Design review of a minibinder against acidic phospholipase A2 PLA-1-like

The target is acidic phospholipase A2 PLA-1-like, from Apodinae.

Target sequence: MNSLLAFLVLFAWGLSPAPGSLWNLHEMITKVTGRNALLYYSFYGCYCGMGGRGQPKDPTDKCCQLHDTCYNNLIRYSCNAKMKNYHYSWSGGSPSCQKDNLCGKFSCECDRSLALCLKRNLGSYSKRYRFYPKHQCQ

Starting binder sequence: VEDVLEEMDKLLDSEFDDDTYKEFAKAITLFYEAFKKASPEERAELQEKFVKIAKKLKSKPTEYLQKFFDYLEENGAENEKAIFFFIMVLMAVQ

In silico complex, binder last:
């Protein structure tokens, strides 16, 4: 199951030079927080990176839980935010979502909320959760 | 391209130090560039082998990943998109 999902993700990405919304998310978080999003958040806690379960470990993990919920809400409107490319600009040192169709705008807003949430919680970021074993999430 | 995958596998069996991190990151970049140029049929086989490498790395003690990510943060990635590709694979495997 997970190997099949990995296969599909890699195959789709191999046909496209860049994953739409996920690359946008990486760039946005990195710019907003000043930390490389891939290296700091890809495996963090129970919710950062691939979806998750259980109680979030800390405020940073809570940000990711809320973002997962945000994306799941978009699926109800037939919007796969992980694959949706959108446009945003910088305004006053923060990201600003541009006019787009509803899926693109909402996907961008989910990502914007996450990036700002992660920045607000940089002070409590803990390296002990950077590579948290997801099977321990309850 | 298969030479690159063999090198990555061999590197994962050795002690992971700065020289090893550098060579592994270089191999990720070489693989990524070759993967982009491969035919759809070739990609399926390459994907399967690369997932195996990612699973092997993920099976190492957590400090392997920690030191590798510390290396990437301090020294930068030669090709950020190649590293993004690899990390997406790592997240997708169990």
């Amino acid at each position: 199951m997970n190997s099949l999902l990995a296969f599909l993700v890699l195959f789709a990405w191999g046909l496209s030079p860049a994953p739409g919304s996920l690359w946008n998310l990486h760039e946005m978080i990195t710019k907003v927080t000043g930390r490389n999003a891939l290296l700091y958040y890809s495996f963090y806690g129970c919710y950062c990176g691939m979806g998750g379960r259980g109680q979030p470990k800390d405020p940073t993990d809570k940000c990711c839980q809320l973002h997962d919920t945000c994306y799941n809400n978009l699926i109800r409107y037939s919007c796969n935010a992980k694959m949706k490319n959108y446009h945003y600009s910088w305004s006053g040192g923060s990201p600003s979502c541009q006019k787009d169709n509803l899926c693109g705008k909402f996907s961008c807003e989910c990502d914007r909320s996450l990036a700002l949430c992660l920045k607000r919680n940089l002070g409590s970021y803990s390296k002990r959760y950077r590579f948290y074993p997801k099977h321990q999430c309850q | 391209v298969e030479d690159v995958l063999e090198e990555m596998d061999k590197l994962l069996d050795s002690e992971f130090d700065d020289d090893t991190y550098k060579e592994f990151a270089k191999a990720i970049t070489l693989f990524y560039e070759a993967f982009k140029k491969a035919s759809p049929e070739e990609r399926a086989e390459l994907q399967e082998k690369f997932v195996k490498i990612a699973k092997k790395l993920k099976s190492k003690p957590t400090e392997y990943l920690q030191k590798f990510f510390d290396y990437l943060e301090e020294n930068g990635a030669e090709n950020e998109k190649a590293i993004f590709f690899f990390i997406m694979v790592l997240m997708a495997v169990q």

All structures and binding outcomes described here are computed predictions, not measurements.

The first design carries F85L, in the binder's fifth helix, and predicted affinity is essentially unchanged. Phe85 has no consistent contact in the starting model, whereas leucine rests against the target's Leu10 and Trp13. Binder Phe35 and Phe50 also reach Leu10, but the added hydrophobic contact brings no evident benefit. The starting sequence remains the working design.

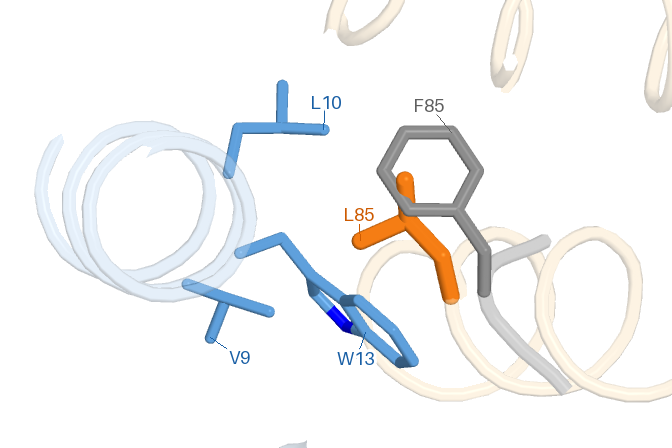
F85L beside target Val9, Leu10 and Trp13, with the old side chain in gray, the new one in orange and target residues in blue. Each close-up shows one of several predicted models, with close polar atoms joined by dashes; only those that persist from model to model count as bonds in the text.

K81R, in the same helix, is predicted to be tolerated, with no real gain. Lysine and arginine both lie against the target's Trp23, and either offers a long, positively charged side chain to the ring. The mutation is not kept.

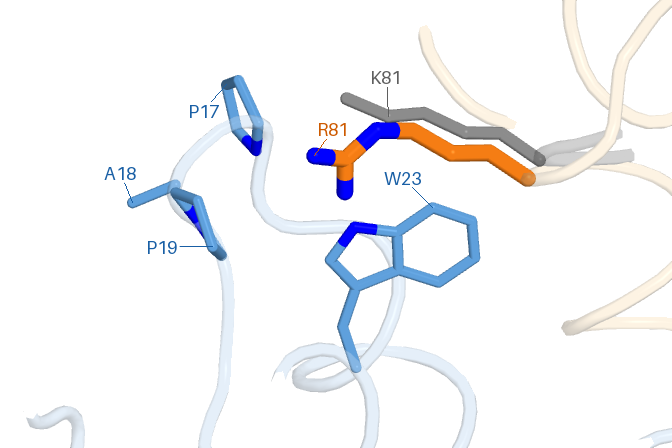
K81R with target Pro17, Ala18, Pro19 and Trp23.

Combining R43Q and Q47K in the third helix with F85A and I87V in the fifth leaves predicted affinity about level. Binder position 43 gives up a marginal contact with target Leu15, and position 47 trades packing on Phe7 and Phe11 for a light touch on Ala6. Ala85 meets the target's Trp13, Val87 preserves the contact with Leu38, and Lys81 leaves Trp23. The lost contacts may matter little, or the changes may offset one another. None is carried forward.

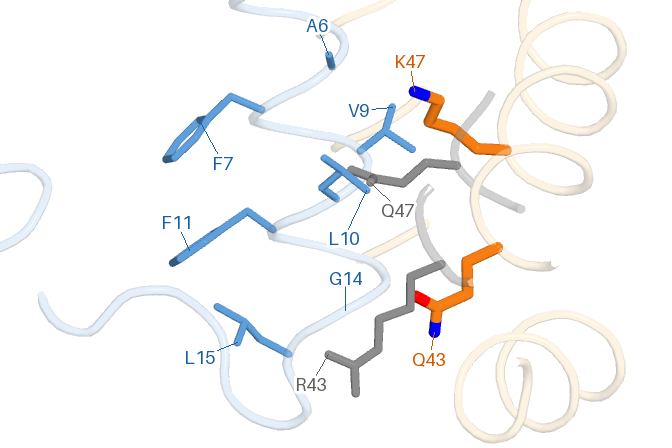
Q47K and R43Q near target Ala6, Phe7, Phe11 and Leu15.

With Q47Y, I87E, L90I and M91S, predicted affinity falls sharply. The complex cannot be modelled with confidence, so only the old contacts are informative. Gln47 lies on the target's Phe7 and Phe11, Ile87 on Leu38, Leu90 on Phe43, and Met91 across Ser42, Phe43, Gly49 and Met50. Putting a charge beside Leu38 and shortening the methionine could both be costly, though neither is tested alone. The design is dropped.

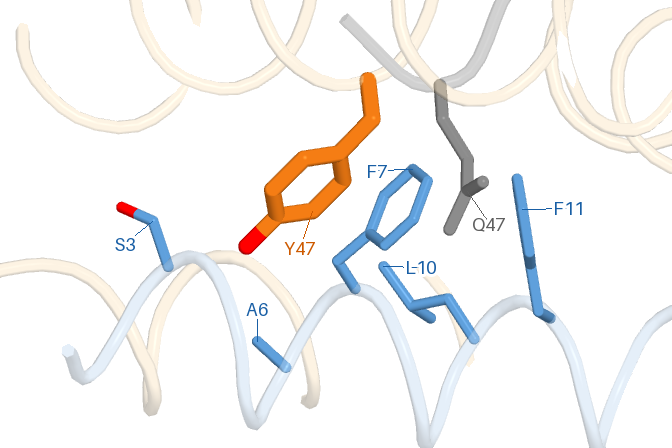
Q47Y with target Ser3, Ala6, Phe7, Leu10 and Phe11.

F69M, in the fourth helix, is predicted to impair binding. The binder's Phe69 spans target Leu39, Phe43 and Phe131, while methionine retains Leu39 and Phe131 but misses Phe43. Hydrophobicity alone seems insufficient here: a broad, rigid ring probably fills the space between the target's aromatic residues better than a flexible chain. Phe69 stays.

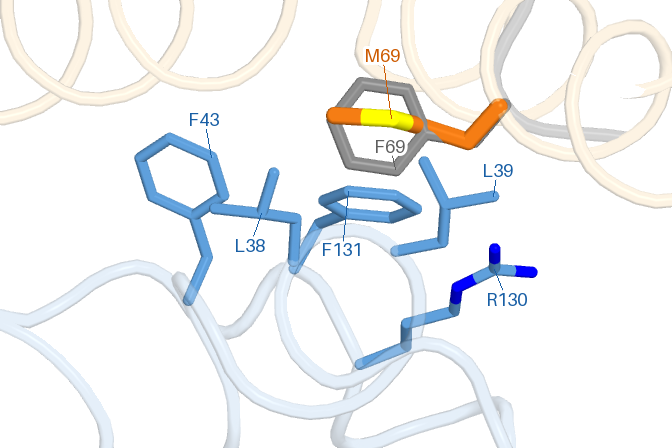
F69M among target Leu38, Leu39, Phe43, Arg130 and Phe131.

Predicted affinity increases with E73D, one turn further along that helix. Glu73 packs against and hydrogen bonds to the target's Tyr40, and forms a salt bridge with Arg130. Aspartate gives up the salt bridge but keeps both interactions with Tyr40 and adds packing on Leu39. Binder Gln66 also gains a hydrogen bond to the backbone of target Lys127. The shorter acid may let the helix sit more snugly, outweighing the lost charge pair. This becomes the working design.

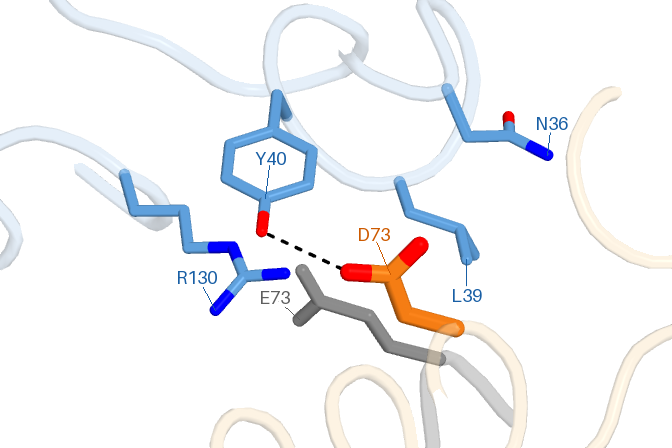
E73D with target Asn36, Leu39, Tyr40 and Arg130.

The next design combines Q47K, E48V, K58W and I87V, and is predicted to improve binding. Lys58, in the third helix, only grazes the target's Phe43, whereas tryptophan lies against both Phe43 and Phe131. Val87 covers Leu38 and Phe43 as isoleucine did. Position 47 loses target Phe7, position 48 has no stable contact before or after, and binder Phe84 leaves Trp13. The large ring of Trp58 is a plausible source of the gain, but no design isolates it. All four mutations enter the working design.

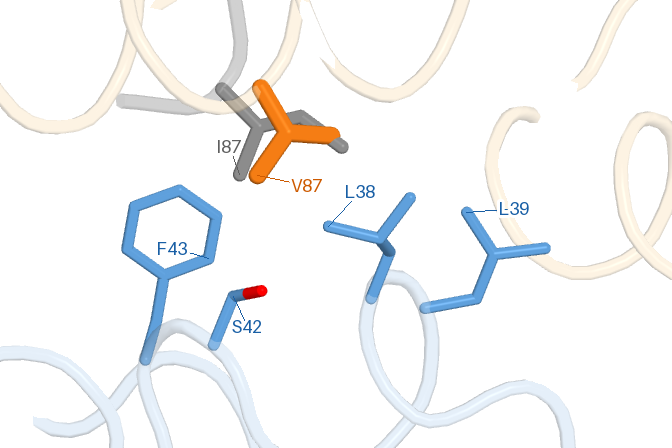
I87V with target Leu38, Leu39, Ser42 and Phe43.

Q66H together with M91Q is predicted to be advantageous. In the fourth helix, Gln66 hydrogen bonds to target Arg130 and the Lys127 backbone and rests on Phe131; histidine replaces those bonds with packing against all three residues. In the fifth, Gln91 keeps methionine's contacts with Phe43 and Met50, loses Gly49, and hydrogen bonds to the backbone of target Ser42. Glutamine may suit this spot because it has similar reach with a polar tip. Binder Asp70 loses its salt bridge to Lys127, and Phe35 leaves Leu15. Credit cannot be divided between the mutations, and both join the working design.

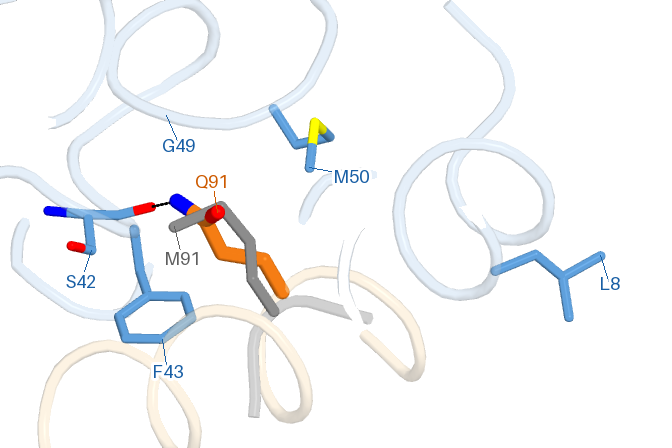
M91Q with target Leu8, Ser42, Phe43, Gly49 and Met50.

When W58K is paired with H66D, predicted affinity decreases. Lysine loses the tryptophan's packing on target Phe43 and Phe131. Asp66 stays on Phe131 and forms salt bridges with Lys127 and Arg130, and binder Asp70 regains Lys127, while Gln94 leaves Lys134. Exposed charge pairs compete with water and may be worth less than the ring packing surrendered. The working design keeps Trp58 and His66.

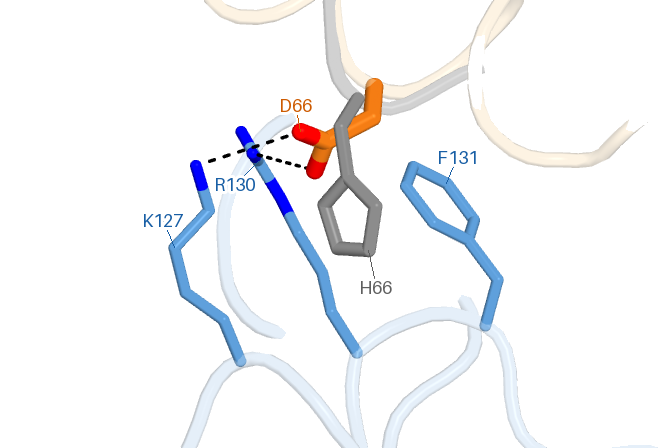
H66D with target Lys127, Arg130 and Phe131.

A design with F50S, L72H, M88F and Q91Y ranks far worse, and the binder shifts on the target. His72 barely reaches the target's Leu39, which Leu72 packed against, and Phe88 loses methionine's faint contacts with Leu10 and Leu38. Ser50 picks up target Trp13, and Tyr91 keeps glutamine's interactions while adding Gly49. Binder Thr62 and Gln94 separate from Phe131 and Lys134. Weaker packing on Leu39 may contribute, as may disruption of the binder's own core by the loss of Phe50. The set is discarded.

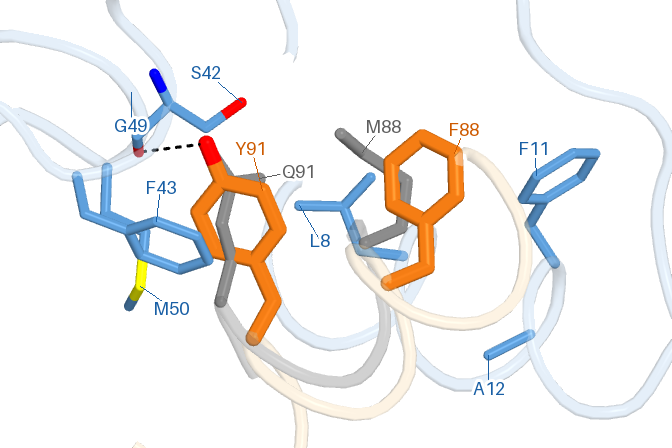
Q91Y and M88F near target Phe11, Ser42, Phe43, Gly49 and Met50.

F35N with A92P makes little difference to predicted affinity. Position 35, in the second helix, moves from target Phe11 to Trp13, and position 92 exchanges slight contacts with Ser3 and Leu4 for packing on Val9. Binder Gln91 and Gln94 gain hydrogen bonds to the Met50 backbone and Lys134, respectively, while Thr62 loses Phe131. Contacts near the target's N-terminus appear easy to rearrange. Neither mutation is adopted.

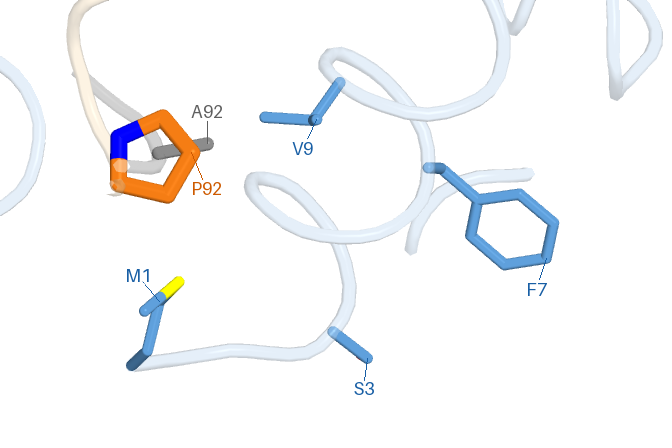
A92P with target Met1, Ser3, Phe7 and Val9.

K36R, also in the second helix, is predicted to be neutral. Neither side chain holds a contact with the target, and the charge is the same, so there is little reason to expect an effect. Lys36 is retained.

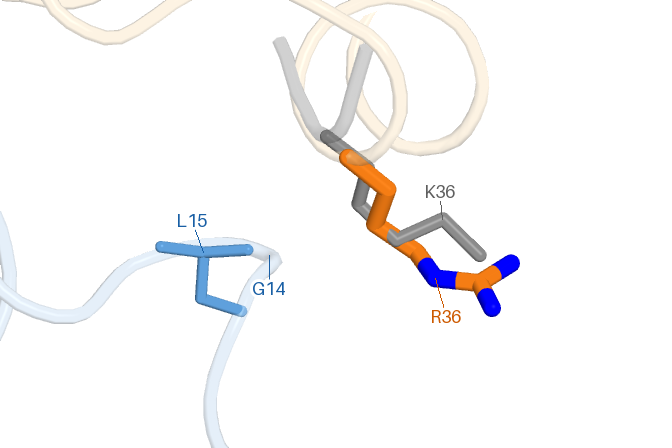
K36R near target Gly14 and Leu15.

Tried on the current working design, K81R again leaves predicted affinity where it was. Here Lys81 only brushes the target's Trp23, and arginine packs against it more fully, apparently to little effect. It is not carried forward.

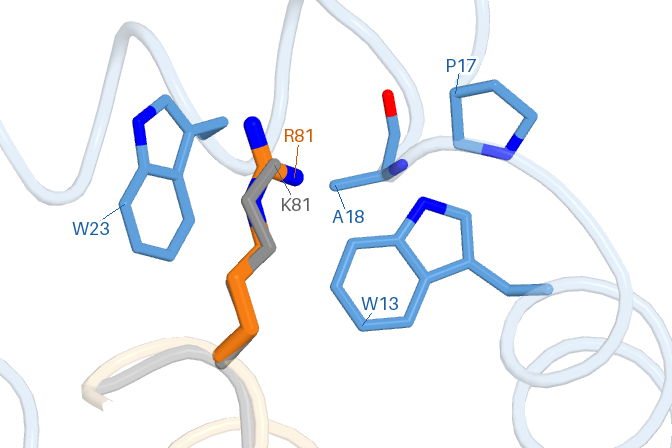
K81R with target Trp13, Pro17, Ala18 and Trp23.

K81D is predicted to be tolerated, ranking alongside the working design. Like lysine, aspartate makes only glancing contact with target Trp23. Since lysine, arginine and aspartate fare alike, neither charge nor length seems important at this position, and Lys81 stays.

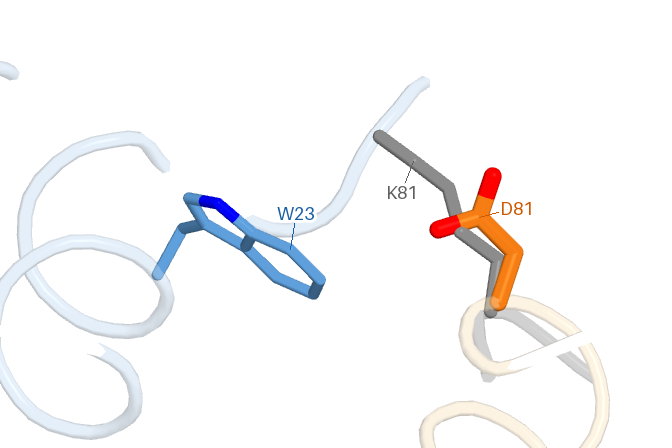
K81D beside target Trp23.

R43L and H66I together are predicted to be damaging. The binder's position 43 loses its slight contact with target Leu15, and Ile66 retains Lys127 and Phe131 but not Arg130. The binder shifts, taking Thr62 off Phe131, although Phe84 gains target His26, Gln91 packs against Ser42 and Gln94 reaches Phe43. Branched isoleucine may fit this basic and aromatic patch less well than a flat histidine, but R43L could share the blame. Both are rejected.

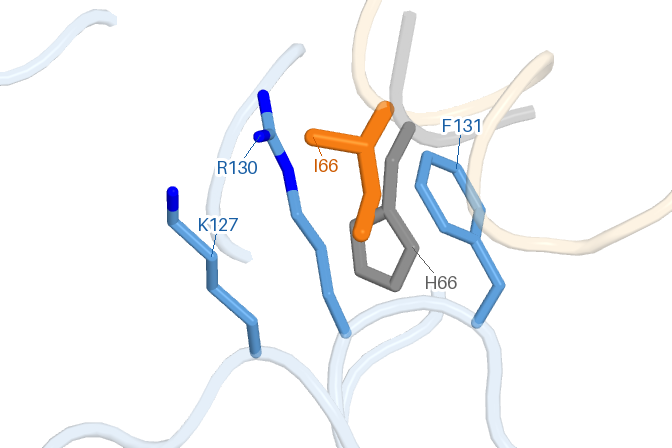
H66I with target Lys127, Arg130 and Phe131.

Restoring two starting residues through H66Q and D73E is predicted to impair binding. Gln66 recovers its hydrogen bonds to target Arg130 and the Lys127 backbone in place of histidine's packing on them. Glu73 makes the same contacts with Leu39 and Tyr40 as aspartate, and binder Phe35 and Arg43 gain contacts with Gly14 and Leu15. The contacts alone do not explain the decline, though it agrees with the earlier preference for Asp73. The working design is unchanged.

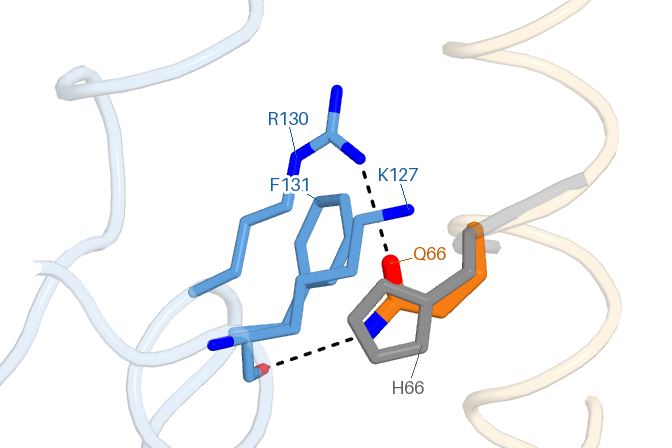
H66Q with target Lys127, Arg130 and Phe131.

Predicted affinity falls steeply for F69N, V89H, L90V and A92L. Asn69 hydrogen bonds to the backbone of target Leu39 and still meets Phe131, but gives up packing on Leu39 and Phe43. Val90 hardly reaches Phe43, and binder Trp58 and Thr62 both lose Phe131. New contacts from His89 to target Trp13 and from Leu92 to Val9 and Met50 do not compensate. Thinner coverage of the two target phenylalanines is a likely cause, consistent with F69M. None of these mutations is kept.

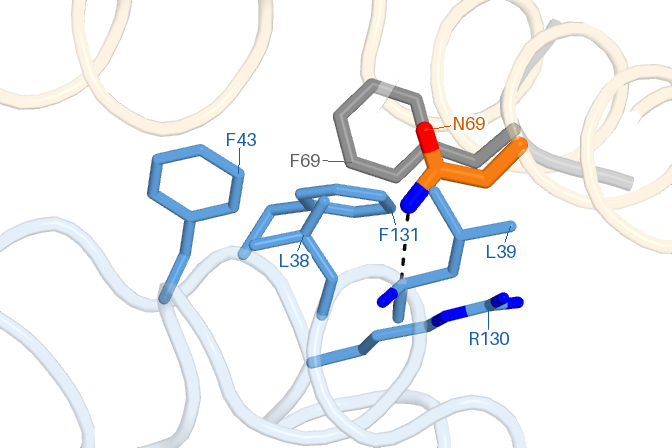
F69N among target Leu38, Leu39, Phe43, Arg130 and Phe131.

The combination of F35K, F69E, E80K and Q91K ranks much worse, and no reliable binding arrangement emerges. In the working design, Phe35 rests on target Phe11, Phe69 spans Leu39, Phe43 and Phe131, Glu80 lies on Trp23 and hydrogen bonds to His26, and Gln91 bonds to the Ser42 backbone. Burying a charge at position 69 would probably be expensive, but the individual effects cannot be separated. The design is set aside.

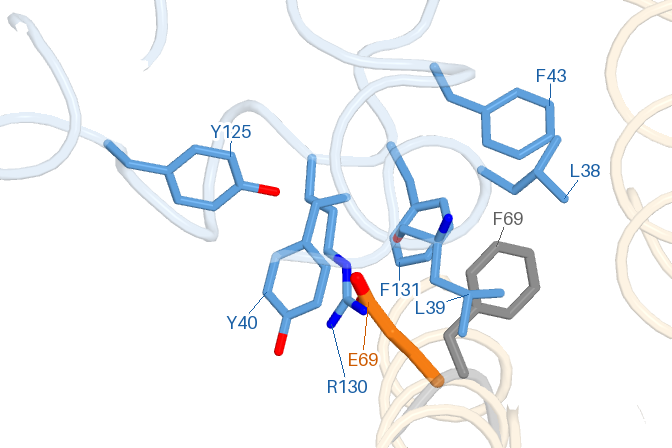
F69E laid onto the earlier design's pose, with target Leu39, Tyr40, Phe43, Arg130 and Phe131.

The best design overall is the one that introduced Q66H and M91Q, on top of E73D, Q47K, E48V, K58W and I87V. It ranks far better than the starting binder, and its interface is predicted with confidence.

Final binder sequence: VEDVLEEMDKLLDSEFDDDTYKEFAKAITLFYEAFKKASPEERAELKVKFVKIAKKLWSKPTEYLHKFFDYLDENGAENEKAIFFFVMVLQAVQ

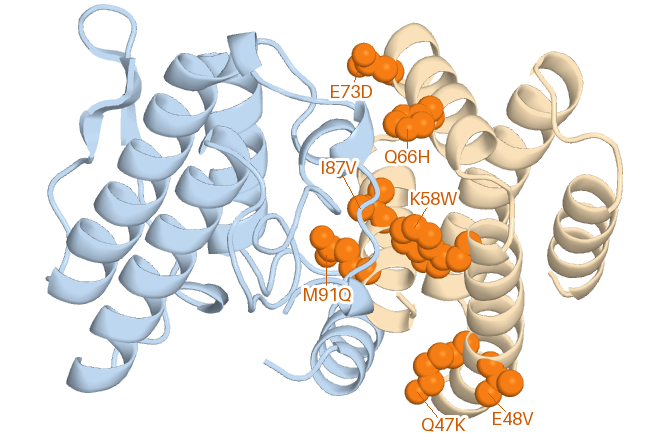
The whole final complex, with the target in pale blue, the binder in pale orange and side chains that differ from the start as orange spheres.

The predictions favor a binder that covers the target's Leu38, Leu39, Phe43 and Phe131 with well-fitted hydrophobic side chains. Phenylalanine at binder position 69 has the most direct support. Around it sit Trp58, bridging the two target phenylalanines, Thr62 and Leu65 on Phe131, Leu72 on Leu39, Leu90 on Phe43, and a branched hydrophobic residue at 87 against Leu38. Binder Phe84 and Glu80 extend the interface to Trp23, although neither is tested alone.

At the edges of that patch, the models favor aspartate over glutamate at 73, against the target's Tyr40. The best design also has histidine at 66 against Lys127, Arg130 and Phe131, Asp70 paired with Arg130, and glutamine at 91 bonded to the Ser42 backbone; the evidence for 66 and 91 comes only from combined mutations. Binder positions 36, 81 and 85 accept the substitutions tried, and extra contacts with the target's N-terminal stretch bring no clear predicted gain. The changes to avoid are replacing the ring at 69, shrinking or charging the side chains that cover Leu38, Leu39 and Phe43, and giving up ring packing for additional salt bridges.